The target is a tail assembly chaperone.

Target sequence: MSEEAPEQPIESEPEPVVEPEPETPVVEPNPVTEPAPEPPPAVEPPAAMQDYNKEFWDDERLLYFWRDAGQDGAVYSRPYNEEELAGIAKRQALDGLRVQAEAAIPYLDERIDASLTYLANPTPTAEQTATQIKVLADLAAYSAGTLKRVIVVLGELTGRPV

Starting binder sequence: GVSFDTKEKLYDYVEKVYEAVKEAKSKPFTKEDMKKSVKIQKEANAVLKEGLDALKEFKEKAAKKKAKKNGKKGKKGLSDDDIEYLEKKLEQ

Here is the predicted structure of the unmutated complex.
Amino acid sequence: MSEEAPEQPIESEPEPVVEPEPETPVVEPNPVTEPAPEPPPAVEPPAAMQDYNKEFWDDERLLYFWRDAGQDGAVYSRPYNEEELAGIAKRQALDGLRVQAEAAIPYLDERIDASLTYLANPTPTAEQTATQIKVLADLAAYSAGTLKRVIVVLGELTGRPV
Amino acid sequence: GVSFDTKEKLYDYVEKVYEAVKEAKSKPFTKEDMKKSVKIQKEANAVLKEGLDALKEFKEKAAKKKAKKNGKKGKKGLSDDDIEYLEKKLEQ
Repeated sequence: MSEEAPEQPIESEPEPVVEPEPETPVVEPNPVTEPAPEPPPAVEPPAAMQDYNKEFWDDERLLYFWRDAGQDGAVYSRPYNEEELAGIAKRQALDGLRVQAEAAIPYLDERIDASLTYLANPTPTAEQTATQIKVLADLAAYSAGTLKRVIVVLGELTGRPV
Repeated sequence: GVSFDTKEKLYDYVEKVYEAVKEAKSKPFTKEDMKKSVKIQKEANAVLKEGLDALKEFKEKAAKKKAKKNGKKGKKGLSDDDIEYLEKKLEQ
């Protein structure tokens, strides 16, 4: 039972729209009465943002802050954009996989050590041998899953699929 | 560092570990078979630790560079350092 979720190439409209050739403006200039968009209101700087910082990325609140280079030093903010949010989500997912792989290490080490102890026994019982075969199979499956988690993390960083 | 070599080792050991699973389920295991399987597992675990150490170093350096970027006075280029560092580690 494989549900294929292929990358769907989104059929993009060709980027070039009929761009109107820049017409020489009529004798009169474009109206300048259109009000400039109002800047967002200044905000309280985050506690960690020092007075000398030009900018500050707050990954906890998903807000980007910047300081006006002018005389008043006002601080403004915007939410993270789609690329920044995707970067955060990717980093969080990769860190979760890394944490899971790290958590597996003591388990894998214990089972390897127990297996070495079994191998050092010159007279194992048939029951001990049968149990050890199952332990090795389960250990190999768990090890392969853990290796795959690390491979996924590396693959995401290099752009190579798993 | 040497991320390409580390990735190659990881893929190689995934394959070796899967073969050990198949052998463990398909025939009576001799003690020699078990020794080979344990050796492969121990080597795979060492490669796993190498990969995790490299990722931990990257995470620590990225956090340090972000702290410098958030604390830096008007200078540019530090945000690109995190990406460049990771790419360099993965290319080696």

Nothing here has been tested in an assay, and all structures and effects on binding are a model's predictions.

## Mutant 1

The short version for Phe29 to Ile with Leu55 to Trp: likely no change in binding. In the binder's loop, Ile29 keeps the target's Ile133 but gives up Leu136. On helix 2, the bulkier Trp55 holds on to the target's Val153, loses Leu154 and reaches Leu94, Asp95, Arg98 and Leu157, while the pose shifts. Gains and losses may cancel, and the starting design remains the running best.

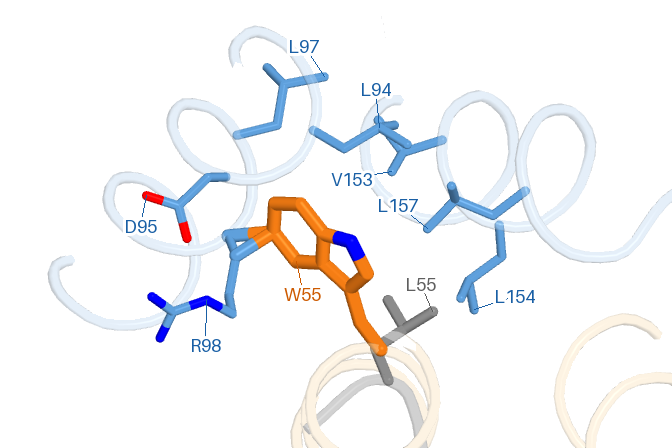
Leu55 to Trp near the target's Arg98, Val153, Leu154 and Leu157, with the old side chain gray, the new one orange and target residues blue. Only one of the repeated predictions is pictured each time, with dashes for its possible hydrogen bonds; the text counts only contacts that most of the models share.

## Mutant 2

When Lys31 to Phe and Met34 to Phe are applied to helix 2, binding should weaken. Lys31 hydrogen-bonds to the target's backbone at Leu119 and Asn121, which Phe31, lying against Tyr118 and Leu119, cannot do. Phe34 adds the target's Ser115, Leu119 and Gln132 but loses Ile133, and the binder resettles. The extra aromatic packing may not repay the lost hydrogen bonds, though neither substitution is tested alone. Both are dropped.

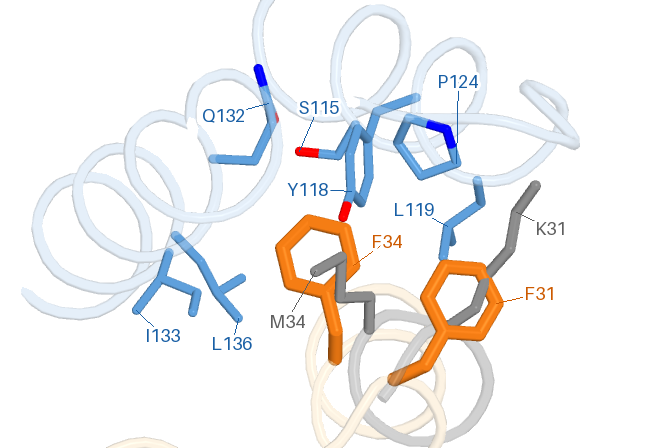
Lys31 to Phe and Met34 to Phe, with the target's Tyr118, Leu119, Ile133 and Leu136.

## Mutant 3

Where Leu55 to Ile is made, the binder's predicted affinity climbs. This helix 2 residue keeps the target's Val153 and Leu154 and now also meets Arg98 and Leu157. The pose moves, bringing the binder's Phe58 onto the target's Thr158 and taking its Tyr18 away from Lys148. Unlike the earlier Trp, Ile extends the contact without surrendering Leu154, which suggests that a compact, branched shape suits this patch. The mutant becomes the running best.

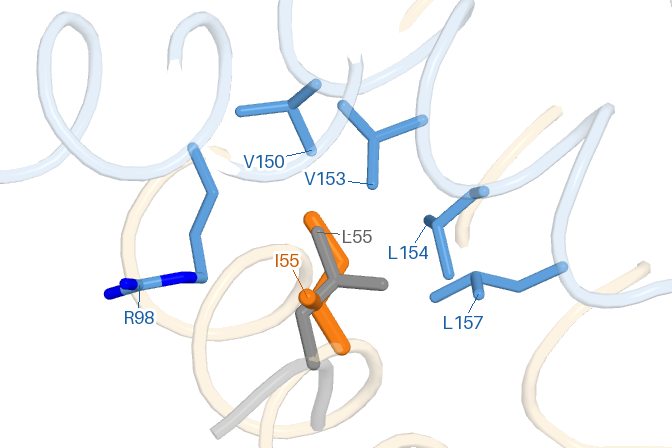
Leu55 to Ile among the target's Arg98, Val150, Val153, Leu154 and Leu157.

## Mutant 4

For Lys35 to Leu with Lys89 to Arg, predicted affinity is similar to that of the running best. On helix 2, Leu35 rests on the target's Leu119 just as the lysine's carbon chain does. On helix 3, Lys89 only grazes the target's Asp72, and Arg89 finds no lasting partner. The binder's Tyr18 regains the target's Lys148 without evident benefit. Neither substitution is kept.

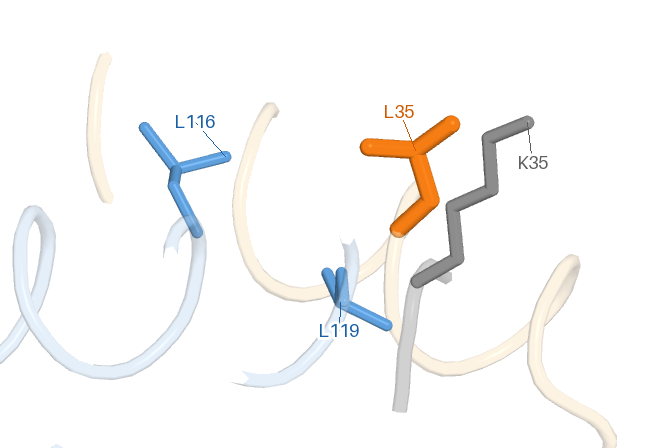
Lys35 to Leu beside the target's Leu116 and Leu119.

## Mutant 5

Following Asp81 to Asn and Lys88 to Arg, the binder's computed affinity is maintained. In helix 3, Asp81 lies against the target's Lys54 and Lys88 against its Ala69, while neither replacement makes a steady contact. These contacts therefore seem to contribute little. The running best stands.

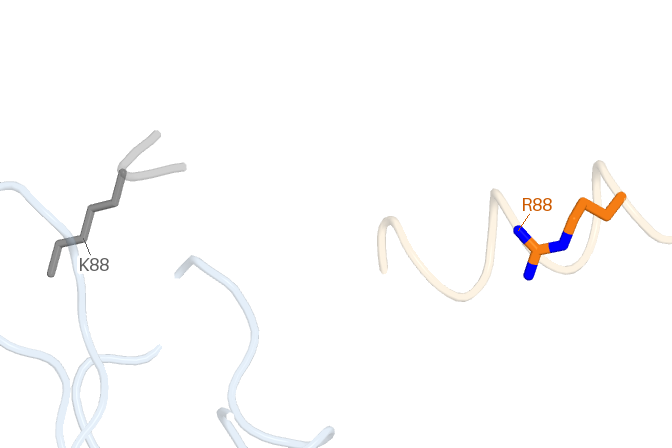
Lys88 to Arg, with the old binder laid onto the new pose and no target residue near enough to draw.

## Mutant 6

With Leu10 to Glu and Lys69 to Gln, binding is expected to decrease relative to the running best. Leu10, on helix 1, sits on the target's Val150 and Ile151. Glu10 still touches both and adds Leu147, but places a carboxylate among hydrocarbon side chains, where shedding water is costly. On helix 2, Gln69 loses the lysine's contact with the target's Trp57. Elsewhere, the binder's Asn45 and Phe58 leave the target's Leu108 and Thr158. Either substitution could be responsible, and both are discarded.

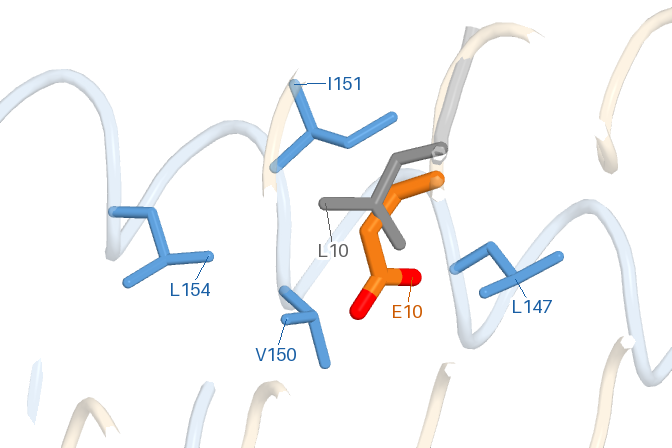
Leu10 to Glu against the target's Leu147, Val150, Ile151 and Leu154.

## Mutant 7

The short version for Gly51 to Leu with Leu86 to Ile: likely worse binding. Gly51, in helix 2, just brushes the target's Val150 and Leu154, whereas Leu51 presses on Val150. In helix 3, Ile86 loses the leucine's contact with the target's Tyr52. The pose changes, and the binder's Leu10, Val14 and Phe58 let go of the target's Val150, Lys148 and Thr158, respectively. Leu51 may act as a wedge, although its effect cannot be separated from that of Ile86. The running best is unchanged.

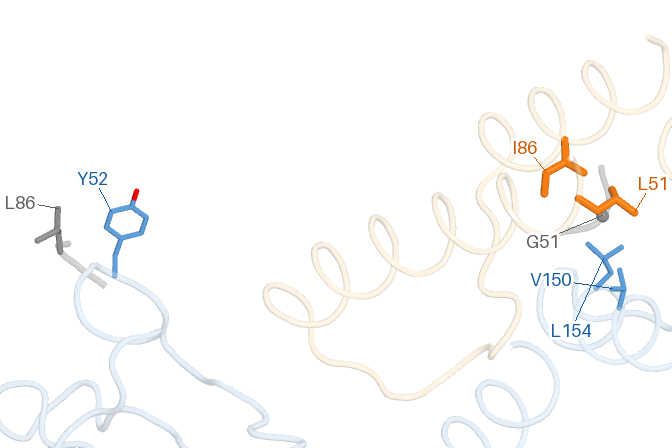
Gly51 to Leu and Leu86 to Ile, with the target's Tyr52, Val150 and Leu154.

## Mutant 8

When Leu52 to Pro is applied, binding should weaken sharply. From the middle of helix 2, Leu52 nestles among the target's Ala101, Glu102, Ile105 and Val150. The proline mutant cannot be placed on the target with confidence, so there are no new contacts to read. Proline lacks the backbone NH that a helix needs, and probably distorts helix 2 as well as removing the leucine's packing. It is not adopted.

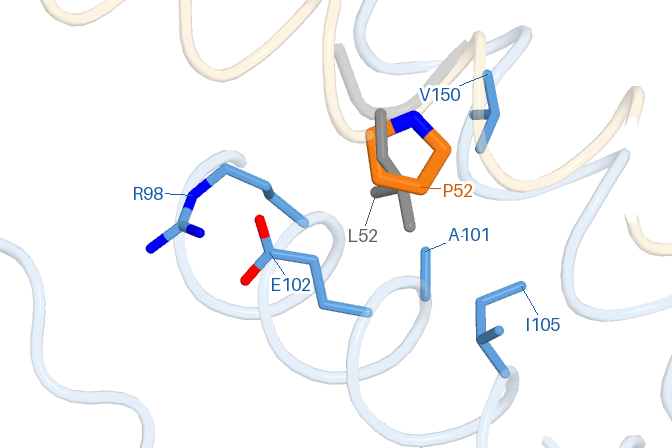
Leu52 to Pro, with the target's Ala101, Glu102, Ile105 and Val150.

## Mutant 9

Where Tyr18 to Trp is made, modelled affinity is preserved. In the running best, this helix 1 tyrosine has no stable hold on the target. The larger indole reaches the target's Ala141 and Ala144, but the pose adjusts and the binder's Gln41 leaves Ala140. The exchange appears even, and Tyr18 stays.

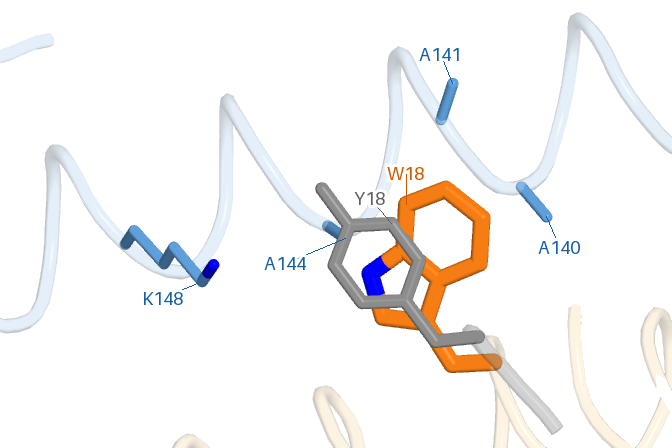
Tyr18 to Trp near the target's Ala140, Ala141, Ala144 and Lys148.

## Mutant 10

For Tyr13 to Phe with Val21 to Leu, both on helix 1, predicted affinity is lower than that of the running best. Position 13 only skims the target's Leu147, with or without its hydroxyl. Leu21 keeps the valine's contact with the target's Ala140 and extends to Ala137, while the binder's Gln41 loses Ala140. A larger side chain may crowd this alanine-lined surface, but the contacts do not settle the cause. The pair is set aside.

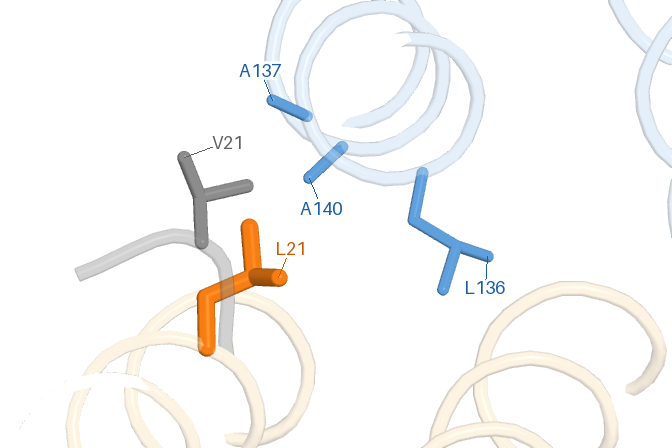
Val21 to Leu facing the target's Leu136, Ala137 and Ala140.

## Mutant 11

Following Ser3 to Thr, computed affinity holds steady against the running best. Near the start of helix 1, Ser3 scarcely reaches the target's Thr158, whereas Thr3, with its extra methyl, packs against Leu154 and Thr158. The binder's Tyr18 also recovers its hydrogen bond to the target's Lys148. These additions at the rim seem too minor to matter, and Ser3 is retained.

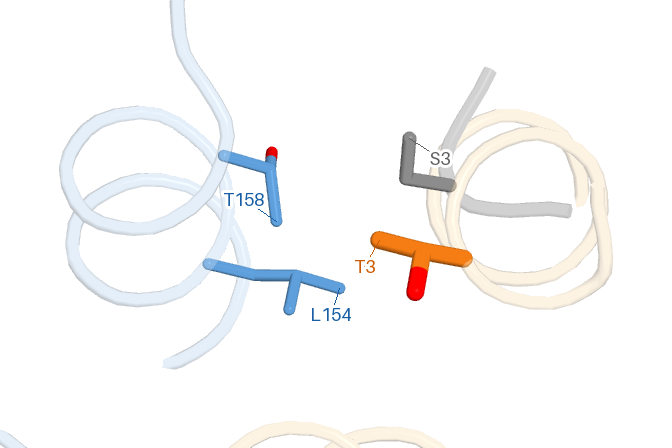
Ser3 to Thr next to the target's Leu154 and Thr158.

## Mutant 12

With Phe29 to Met and Lys69 to Arg, binding is expected to increase over the running best. In the loop, Met29 touches the target's Leu136, as Phe29 does. On helix 2, Arg69 keeps the contact with the target's Trp57 and adds a salt bridge to its Glu55, and the binder's Tyr18 again engages Lys148. Arginine's long, flat-tipped side chain suits an acid beside an aromatic ring, so the salt bridge is a plausible source of the gain, though no mutant isolates it. Both substitutions join Ile55 in the new running best.

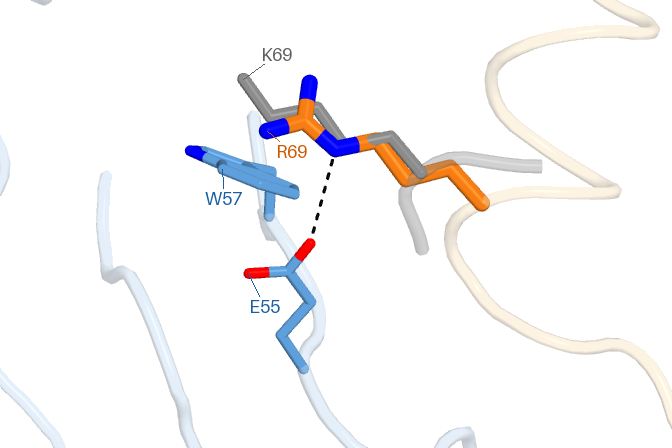
Lys69 to Arg with the target's Glu55 and Trp57.

## Mutant 13

The short version for Val38 to Lys: likely much worse binding. Val38, on helix 2, sits against the target's Leu116 and Leu119, and with lysine there the model finds no reliable binding arrangement. A long, charged side chain is probably hard to accommodate in this hydrophobic spot. Val38 remains.

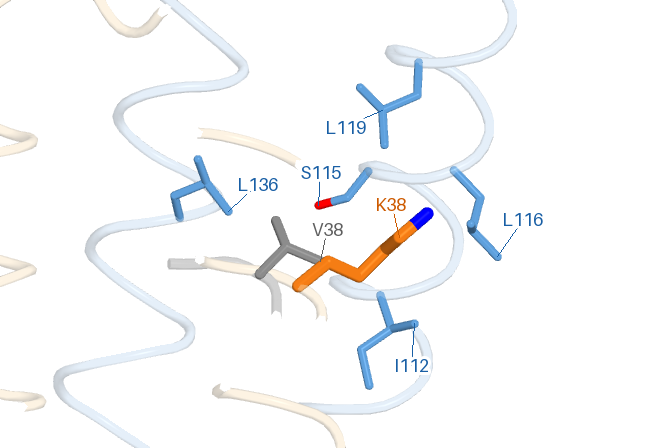
Val38 to Lys, with the target's Ile112, Leu116, Leu119 and Leu136.

## Mutant 14

When Lys66 to His is applied, binding should stay much the same. Lys66, on helix 2, forms a salt bridge with the target's Asp59, which the shorter, mostly neutral histidine hardly reaches. This bridge seems dispensable, perhaps because water competes for both charges. The substitution is not carried forward.

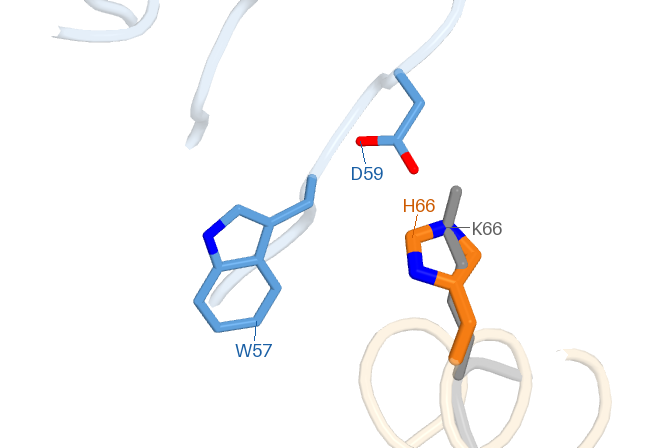
Lys66 to His near the target's Trp57 and Asp59.

## Mutant 15

Where Tyr18 to Trp is made on the present running best, predicted affinity is preserved. This time the helix 1 tyrosine lies on the target's Ala144 and Lys148 and hydrogen-bonds to the latter. Trp18 keeps only Ala144, and the binder's Tyr85 comes away from the target's Tyr52 and Arg67. The bond to Lys148, which comes and goes between mutants, appears to count for little. Tyr18 is again kept.

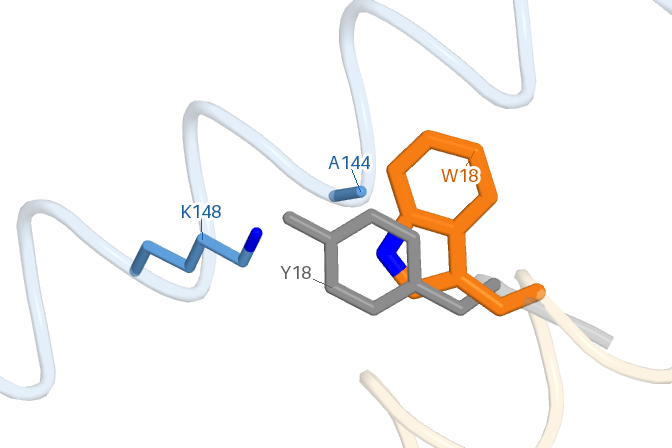
Tyr18 to Trp beside the target's Ala144 and Lys148.

## Mutant 16

For Val21 to Ile with Gln41 to Glu, predicted affinity falls below that of the running best. On helix 1, Ile21 keeps the target's Ala140. On helix 2, Glu41 retains the glutamine's hydrogen bond to the target's Ser143 and its contact with Leu139, but loses Ile112 and Ala140. The binder shifts, its Leu10 and Val14 leave the target's Val150 and Lys148, and its Lys31 loses the backbone bond to Leu119. A charge in these largely nonpolar surroundings may be the cause, as may extra bulk at position 21. Neither is taken up.

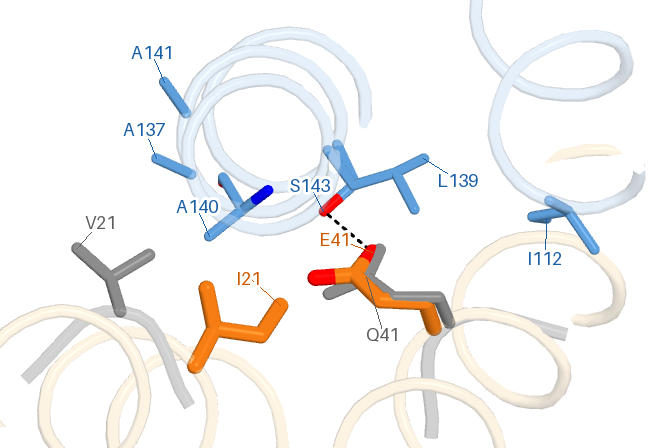
Gln41 to Glu and Val21 to Ile, with the target's Ile112, Leu139, Ala140 and Ser143.

## Mutant 17

Following Leu52 to Tyr, computed affinity decreases steeply relative to the running best. On helix 2, Tyr52 keeps the target's Glu102 and Ile105, reaches Arg98 and hydrogen-bonds to Glu102, but abandons Ala101 and Val150. The binder's Lys7 and Phe58 both lose the target's Leu154, and its Asn70 loses a backbone hydrogen bond to Asn53. Taken with the proline result, this suggests that the site needs leucine's snug fit, for which a new hydrogen bond is no substitute. Leu52 is kept.

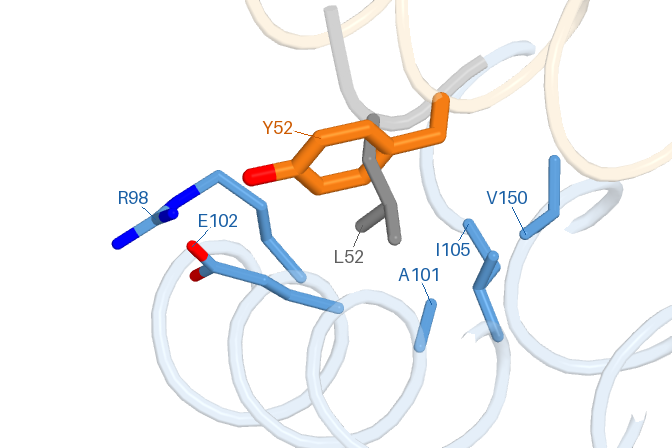
Leu52 to Tyr amid the target's Arg98, Ala101, Glu102, Ile105 and Val150.

## The resulting design

The best design overall is mutant 12, carrying Phe29 to Met, Leu55 to Ile and Lys69 to Arg. It is predicted to bind far better than the starting design, with a confidently modelled interface.

Final binder sequence: GVSFDTKEKLYDYVEKVYEAVKEAKSKPMTKEDMKKSVKIQKEANAVLKEGLDAIKEFKEKAAKKKAKRNGKKGKKGLSDDDIEYLEKKLEQ

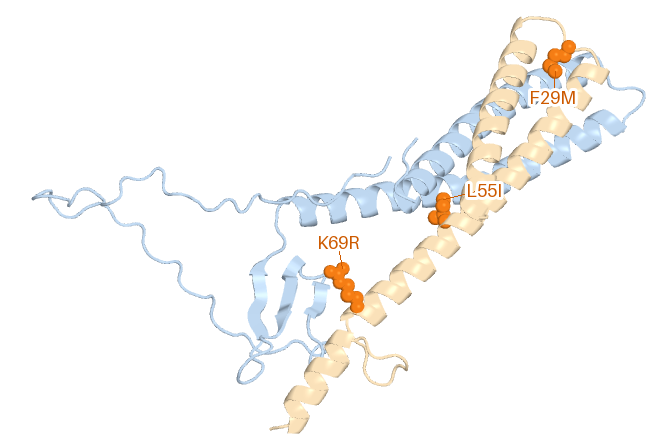
The whole final complex, with the target pale blue, the binder pale orange and the side chains that differ from the start as orange spheres.

## What this target wants

The predictions favor well-fitted aliphatic side chains along the binder's helix 2: Val38 on the target's Leu116 and Leu119, Leu52 between its Ile105 and Val150, and Ile55 against its Val153, Leu154 and Leu157. Leu48, never varied, continues this stripe. From helix 1, Leu10 covers the target's Val150 and Ile151, and Val21 its Ala140. Keeping positions 21 and 51 small looks prudent, though that evidence comes only from paired substitutions.

Polar groups appear best placed where they have a partner: Lys31 at the target's backbone near Leu119, neutral Gln41 at its Ser143, and Arg69 at its Glu55 and Trp57. The binder's Asn45 and Lys49, also untested, pair with the target's Asp109. Binder positions 3, 18, 35, 66, 81, 88 and 89 tolerate the substitutions tried, without a predicted gain.

The predictions argue most strongly against lysine at position 38 and proline or tyrosine at position 52, and more tentatively against acids at positions 10 and 41. They favor side chains that fit the target's hydrophobic surface while leaving neighboring contacts intact, over those that simply touch more of it.